Biochemist: Which surface does the nanobody cover on our target, the PadR family transcriptional regulator from Weissella confusa?

The target sequence: MNNSQMLKGILSGVVLHVIAEGPIYGYELVTRLRELGFTDITGGTVYPIVQKMEKAGQLTSKQLPSPDGPNRKYLFISPTGEEFLTKFDQDWSALTSIVNNIIK

The starting nanobody: EVQLVESGGGVVQPGGSLRLSCAASGFTFSEYIMYWYRQAAGIERELIASILRSGGPKYVDSVKGRFTISRDNSENTMYLQMNSLRAEDTGLYYCAAADTKRGRPPSPEEFYYWGQGTLVTVSS

Structure prediction before any mutation:
């Protein structure tokens, strides 16, 4: 059974880490997340997260011309997003240590 | 004028080490995400490592654990320490910078600022 409540707590950090790997098109982001193991994830879950992070200033986007198709939206991590990732990584490390200690 | 100048390339034996440098000028270095790309003969350039403004590094799987990216914002320089080199690491290594602060969107050809590259040859 898939529990989306657990994923909601981590997806912003995970998505932003993937964007931080290098500039990425929005649709490639969903593909990349599936390759990393989020095999059931969809654009319906990912794109609202991206929109919220952009509104919060944690990432920015730029539309660039494409020779053979519509403009493509590239996603970039911002300095505010980098601060979020630093805190996310620290919180994740602390949480996993606590949980692992409880469940053995 | 933006300039990125790579140095430190050379010929090494498999298992050897090299340290690449990328000296930057013409922009506020600390405000840019910096990248290392490499290009083997007949292949498109591939991203191998990046480093956030804060110093957080990212690596592709093929170099993880062997390469270390770093930056010194006071010297406007990015580094790539390359250990345990393999023949498949042979190629031309480029540094690049992404302007994500603001301004007009670049054309695809102007997406990054690029250096000229430094050649790394790993041969037995």
């Amino acid at each position: 059974m898939n529990n989306s409540q657990m994923l909601k707590g981590i997806l912003s950090g995970v998505v932003l880490h993937v964007i931080a790997e290098g500039p990425i098109y929005g649709y490639e982001l969903v593909t990349r997340l599936r390759e990393l193991g989020f095999t059931d994830i969809t654009g319906g879950t990912v794109y609202p997260i991206v929109q919220k992070m952009e509104k919060a200033g944690q990432l920015t986007s730029k539309q660039l011309p494409s020779p053979d198709g519509p403009n493509r939206k590239y996603l970039f991590i911002s300095p505010t997003g980098e601060e979020f990732l630093t805190k996310f990584d620290q919180d994740w490390s602390a949480l996993t240590s606590i949980v692992n200690n409880i469940i053995k | 004028e933006v300039q990125l100048v790579e140095s430190g390339g050379g010929v090494v034996q498999p298992g050897g080490s090299l340290r690449l440098s990328c000296a930057a000028s013409g922009f506020t270095f600390s405000e840019y995400i910096m990248y290392w790309y490499r290009q083997a003969a007949g292949i498109e350039r591939e991203l191998i490592a990046s480093i956030l403004r804060s110093g957080g590094p990212k690596y592709v799987d093929s170099v993880k654990g062997r390469f270390t990216i770093s930056r010194d914002n006071s010297e406007n320089t990015m580094y790539l320490q390359m250990n345990s080199l393999r023949a498949e690491d042979t190629g031309l290594y480029y540094c690049a910078a992404a302007d994500t602060k603001r301004g007009r969107p670049p054309s695809p050809e102007e997406f990054y600022y690029w250096g000229q590259g430094t050649l790394v040859t790993v041969s037995s």

Structural biologist: It covers a patch where helices lie beside strands and their adjoining loops. Residues are numbered sequentially along each chain, without an antibody scheme. Every structure here, and every gain, loss or lack of change, is a computed estimate rather than a measurement.

Biochemist: What does R53S in the binder's CDR2 do?

Structural biologist: Predicted binding is reduced. Neither this variant nor the start has a reliable placement on the target, so contacts cannot explain why. The start remains the baseline.

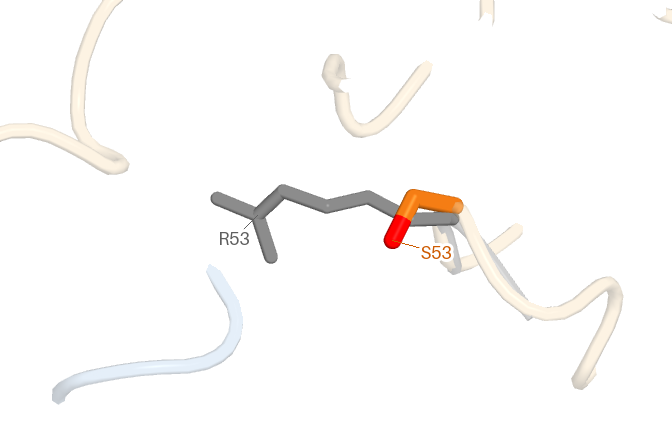
R53S, with the old binder laid onto the new pose, the old side chain gray and the new orange; target residues, blue in other close-ups, are too distant to draw. Here and below, any dashes link polar atoms that lie close in one sampled model; a bond that most other predictions lack is treated as absent in the text.

Biochemist: And P108W, in CDR3?

Structural biologist: That is computed to be favorable and becomes the baseline. The nanobody now adopts a credible pose, with its W108 grazing target P65. So light a contact hardly explains the gain; removing proline's backbone constraint may also matter.

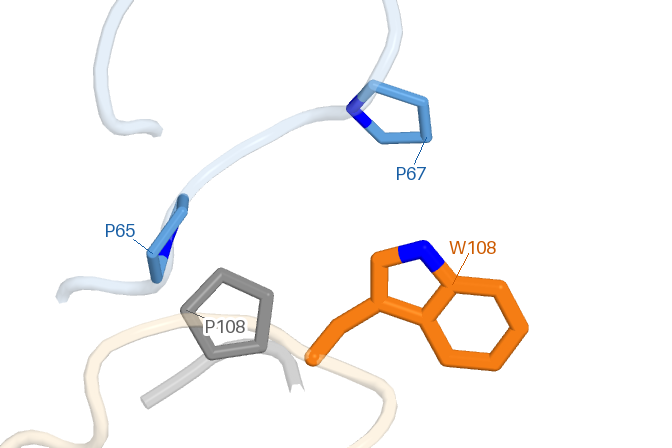
P108W beside target P65 and P67.

Biochemist: What about D99I, R104Y and Y112K together in CDR3?

Structural biologist: The modelled interaction gets much weaker. In the baseline, binder D99 brushes target K62, binder R104 rests on target Q63, and binder Y112 lies against target P23. The variant has no dependable pose, and the blame cannot be divided.

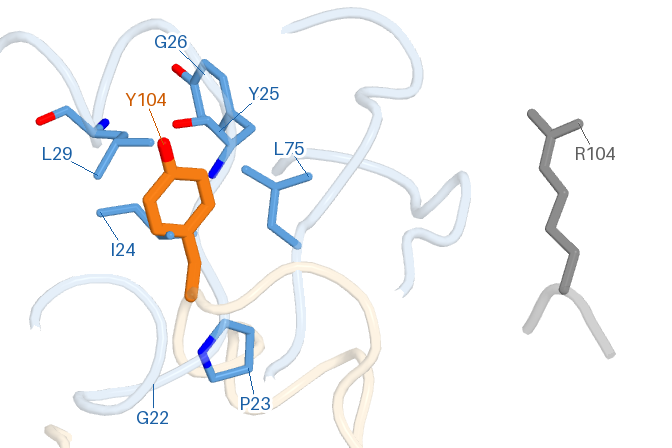
R104Y overlaid on the baseline pose, with target residues including P23, I24 and Y25.

Biochemist: How does the round with G56Y in CDR2 and R102T in CDR3 go?

Structural biologist: Predicted binding is essentially unchanged, so neither is kept. Where glycine made no steady contact, tyrosine meets target H17 and D89 and hydrogen-bonds to the latter. Binder L52 also gains contact with target I77. However, binder position 102 loses its backbone hydrogen bond to target K62, and binder K58 stops packing against target H17. The gains and losses may cancel.

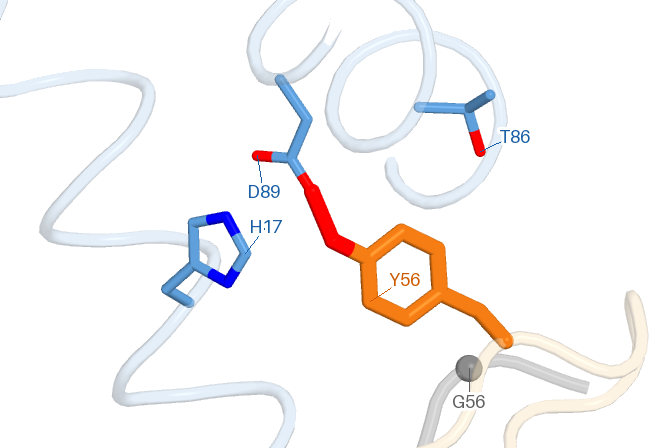
G56Y with target H17, T86 and D89.

Biochemist: Suppose Y35F in CDR1 comes with R53N and K58D in CDR2?

Structural biologist: That is expected to reduce affinity greatly, and the pose becomes uncertain. In the baseline, binder Y35 touches target P23, binder R53 forms a salt bridge with target E82, and binder K58 lies against target H17, A20 and E21. Removing positive charges and adding a negative one plausibly suits this acidic patch poorly.

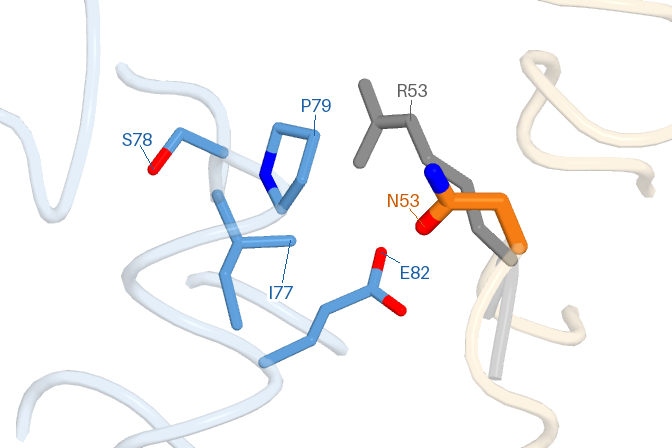
R53N overlaid on the baseline pose, with target I77, S78, P79 and E82.

Biochemist: What does L52K do alone?

Structural biologist: It is computed to be strongly unfavorable, leaving no reliable pose. This CDR2 leucine nestles against target A20 and E82. Lysine might seem a partner for the glutamate, but the site probably needs nonpolar packing, and partly burying a charge is costly.

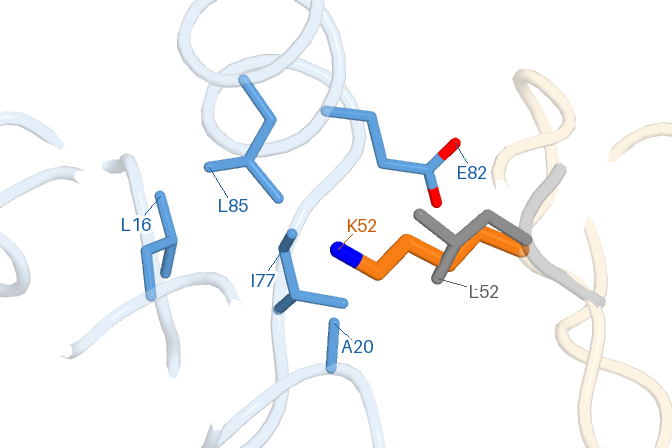
L52K overlaid on the baseline pose, with target L16, A20, I77, E82 and L85.

Biochemist: And I33V in CDR1, with L52F and S54K?

Structural biologist: Predicted binding is sharply reduced, with no trustworthy placement. Binder I33 only skims target I77 and E82 in the baseline, whereas binder S54 hydrogen-bonds to that glutamate through both backbone and side chain. Losing the hydroxyl or crowding the leucine's site could each be responsible.

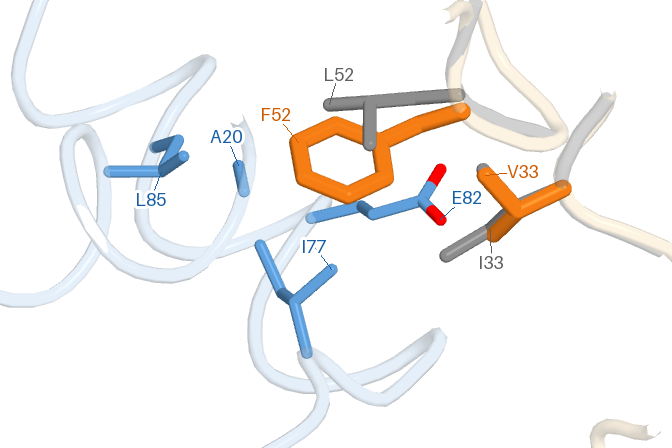
L52F and I33V overlaid on the baseline pose, with target A20, I77, E82 and L85.

Biochemist: How does R53S fare now that the binder carries W108?

Structural biologist: The modelled interaction gets far weaker, and the pose is no longer credible. Besides its salt bridge to target E82, the arginine hydrogen-bonds to the backbone of target I77 and lies along target P79. Serine has neither the reach nor the charge, which likely explains the loss.

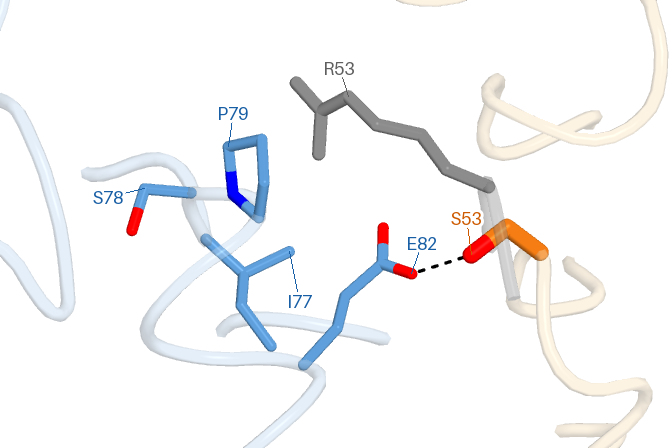
R53S with target I77, S78, P79 and E82.

Biochemist: What about Y35F with R53K?

Structural biologist: The pair is expected to reduce affinity substantially, and no clear pose emerges. Lysine keeps the charge but may not reproduce arginine's hydrogen bonding around target I77 and E82. The binder's ring beside target P23 also loses its hydroxyl, so the cause is not isolated.

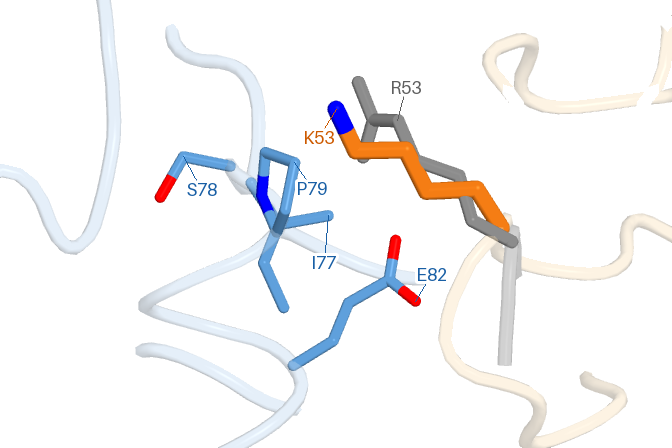
R53K overlaid on the baseline pose, with target I77, S78, P79 and E82.

Biochemist: And the single replacement R102K?

Structural biologist: Predicted binding is about the same, and the baseline stays. Both residues hydrogen-bond to target K62 through their backbone, which probably makes the side chain less important.

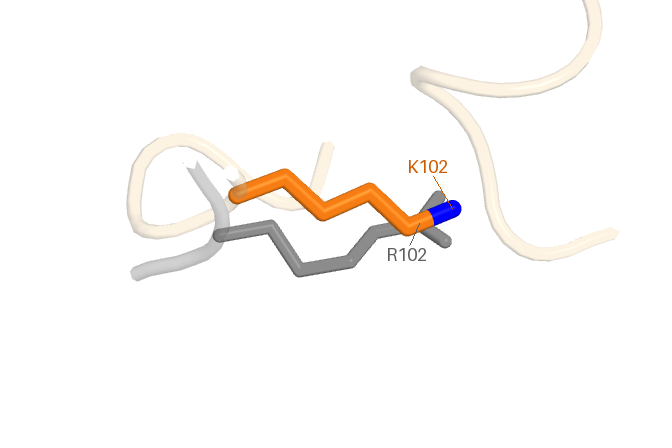
R102K, with no target residue near enough to draw.

Biochemist: What happens with W108K and F111E in CDR3?

Structural biologist: They are computed to be highly unfavorable, and the nanobody cannot be placed with confidence. Binder W108 only grazes target P65, but binder F111 sits against target K62, L64 and F76. Putting a carboxylate on that largely nonpolar surface is a likely cost, though both replacements may contribute.

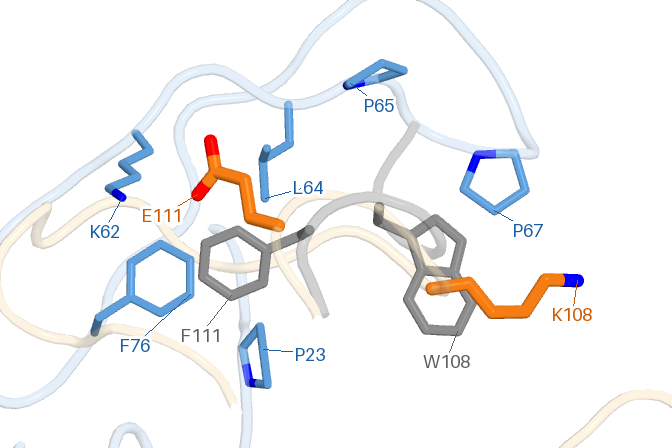
W108K and F111E overlaid on the baseline pose, with target residues including K62, L64, P65 and F76.

Biochemist: How about combining R53S, K58R and R102K?

Structural biologist: Predicted binding is greatly reduced, again without a dependable pose. R53S does comparable damage alone, so we learn little about whether arginine can take over the hydrogen bond from binder K58 to target H17.

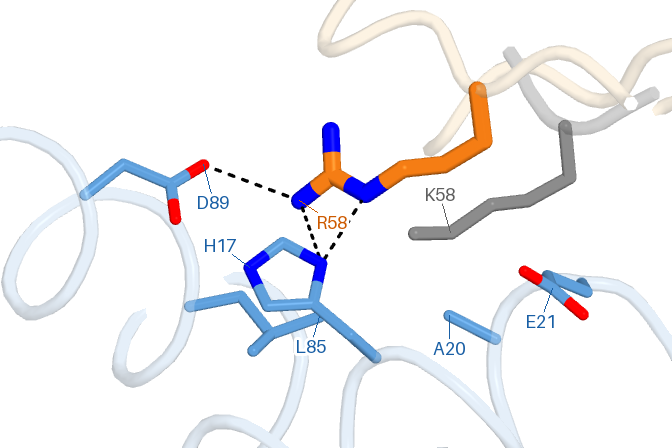
K58R with target H17, A20, E21, L85 and D89.

Biochemist: And W108P with E109D?

Structural biologist: The modelled interaction gets weaker. The restored proline brushes target Y74 in place of tryptophan's touch on target P65, while binder F111 gains contact with target P23. Neither acid at binder position 109 makes steady contact. The result fits the earlier preference for tryptophan, though these contacts explain little.

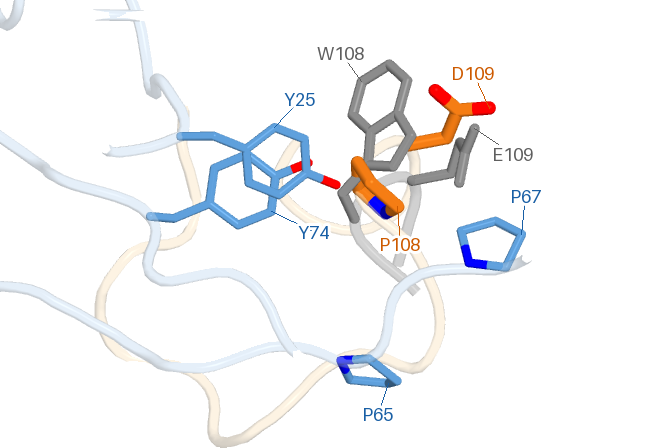
W108P and E109D with target Y25, P65, P67 and Y74.

Biochemist: What comes of K58Q in CDR2 with P106Y in CDR3?

Structural biologist: This round is expected to reduce affinity markedly, and the placement becomes unreliable. Glutamine removes a positive charge beside target E21 and may disturb the bond to target H17. Tyrosine adds bulk where proline just reaches target P65. Either could be at fault.

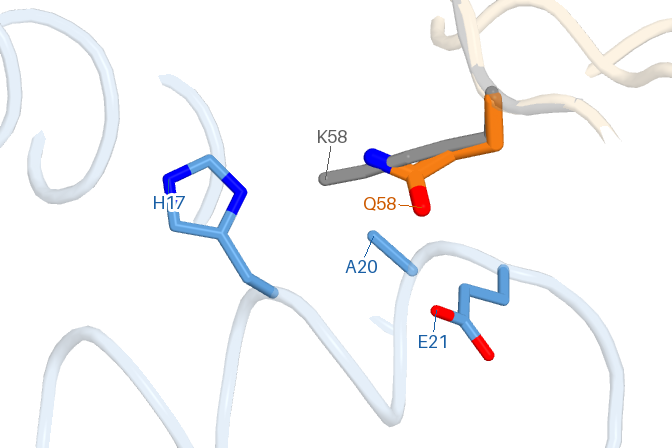
K58Q overlaid on the baseline pose, with target H17, A20 and E21.

Biochemist: What about Y35V, R104N and P106F?

Structural biologist: Predicted binding is greatly improved, and all three enter the baseline. Binder N104 keeps arginine's contact with target Q63 and adds a hydrogen bond to its backbone, a pairing that suits a short amide beside a strand. Binder F106 skims target L64 and P65, while binder V35 gives up the contact with target P23.

Elsewhere, binder P105 now meets target K62, and binder F111 extends to target P23 and Y74. CDR3 seems to settle more closely, but no single replacement can take the credit.

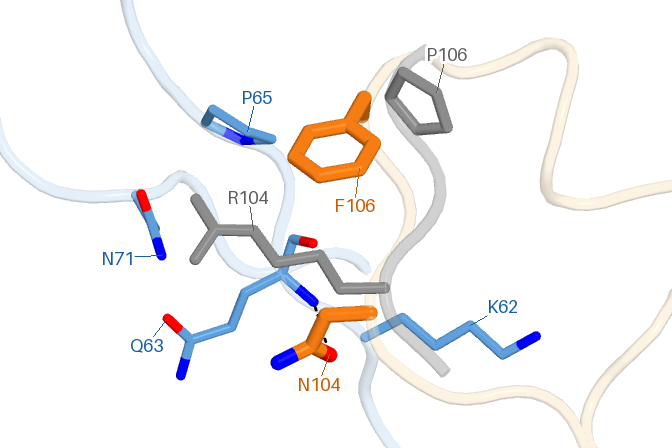
R104N and P106F with target K62, Q63, P65 and N71.

Biochemist: From there, what do V35Y, G56Y and N104R do?

Structural biologist: Together they are computed to be very unfavorable. Binder Y35 regains target P23, and binder Y56 engages target H17 and D89. But binder R104 has no steady contact, forfeiting the bond to target Q63, and binder P105 leaves target K62. Those losses along the strand apparently outweigh the added aromatic contacts.

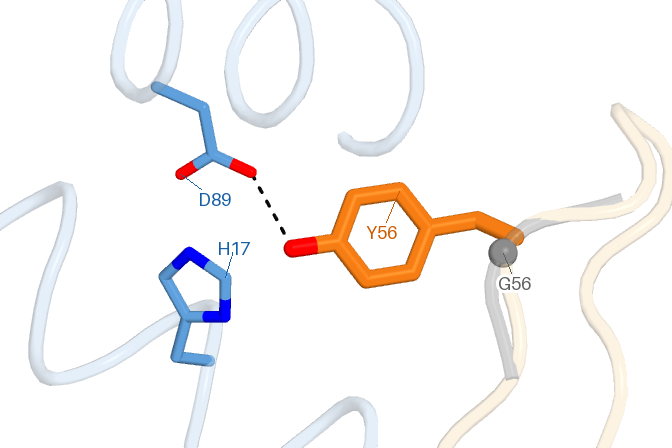
G56Y with target H17 and D89.

Biochemist: And G56Y paired with A98L in CDR3?

Structural biologist: The modelled interaction gets stronger, and both join the baseline. Binder Y56 again lies against target H17 and hydrogen-bonds to target D89. Binder L98 reaches target F76, a nonpolar contact that alanine lacked, and binder K58 adds a bond to the backbone of target H17. Neither replacement appears alone, so their shares are unknown.

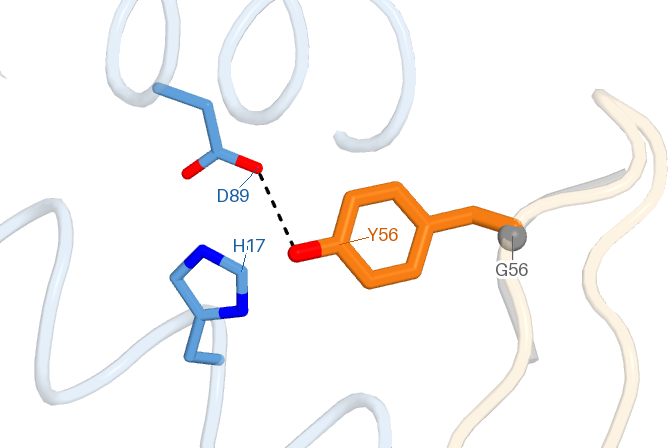
G56Y beside target H17 and D89.

Biochemist: What does R53P do to this baseline?

Structural biologist: It is expected to reduce affinity severely, leaving no convincing pose. Proline cannot supply arginine's salt bridge to target E82 or its side-chain bond to target I77. It also lacks a backbone amide hydrogen to donate and may distort CDR2.

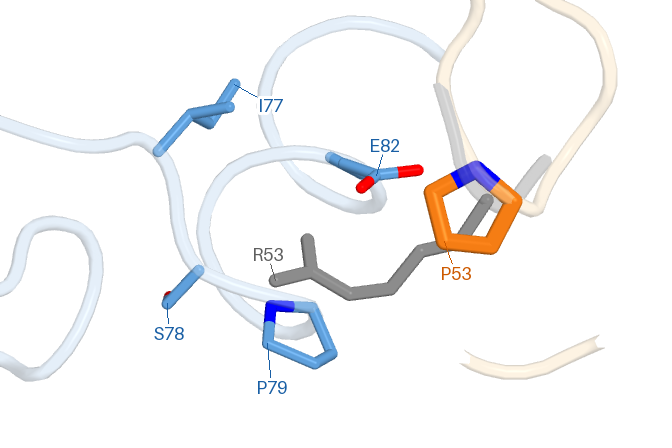
R53P overlaid on the baseline pose, with target I77, S78, P79 and E82.

Biochemist: And G103N with F111H, both in CDR3?

Structural biologist: Predicted binding is much reduced. Histidine retains target L64, Y74 and F76 but loses target P23 and K62, and asparagine loses glycine's light touch on that lysine. Hydrogen bonds from binder D99 to target K62 and from binder N104 to target Q63 disappear, while packing shifts around binder L52, Y56 and L98. A smaller, more polar ring or the loss of a flexible glycine could unsettle the loop.

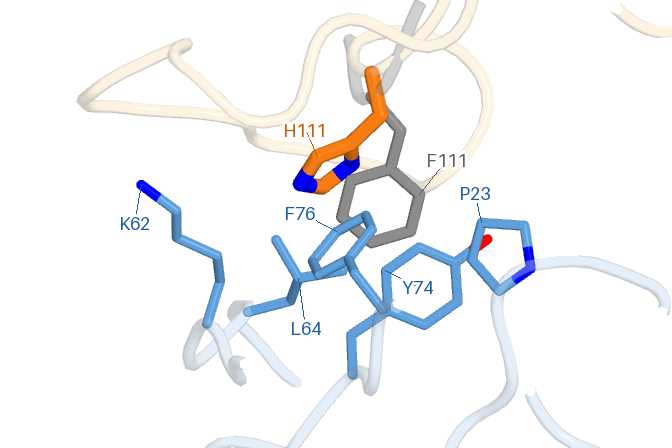
F111H with target P23, K62, L64, Y74 and F76.

Biochemist: Which design ranks best overall?

Structural biologist: The one carrying Y35V, G56Y, A98L, R104N, P106F and P108W. Its predicted binding is greatly improved over the start, with moderate confidence in the interface.

Its sequence: EVQLVESGGGVVQPGGSLRLSCAASGFTFSEYIMVWYRQAAGIERELIASILRSGYPKYVDSVKGRFTISRDNSENTMYLQMNSLRAEDTGLYYCAALDTKRGNPFSWEEFYYWGQGTLVTVSS

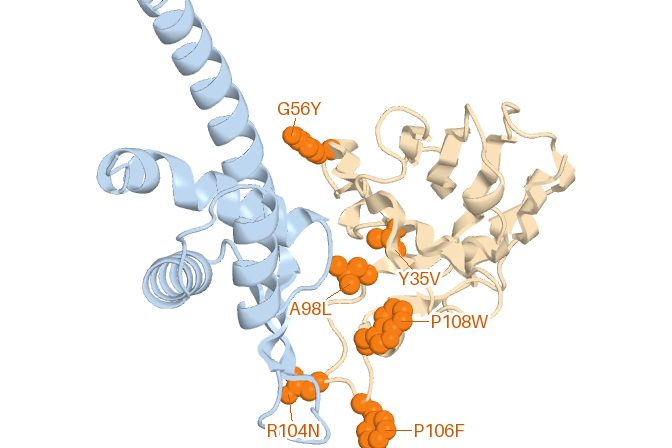
The whole final complex, with the target pale blue, the binder pale orange and side chains that differ from the start as orange spheres.

Biochemist: So what does this target want from a binder?

Structural biologist: Against the helices, the predictions favor a CDR2 with leucine at 52 for target A20, arginine at 53 for target I77 and E82, and serine at 54 bonding to that same glutamate. Tyrosine at binder position 56 spans target H17 and D89, and lysine at 58 meets target H17 and E21.

Against the strands, they favor a CDR3 combining nonpolar packing with backbone hydrogen bonds: leucine at 98 on target F76, asparagine at 104 on target Q63, and phenylalanine at 111 across target P23, L64, Y74 and F76. Tryptophan is preferred to proline at binder position 108, while 102 accepts arginine or lysine.

Single replacements argue most clearly against lysine at binder position 52 and serine or proline at 53. Combined replacements suggest, less directly, that a binder should also avoid losing the positive charge at 58 or placing a polar side chain at 111.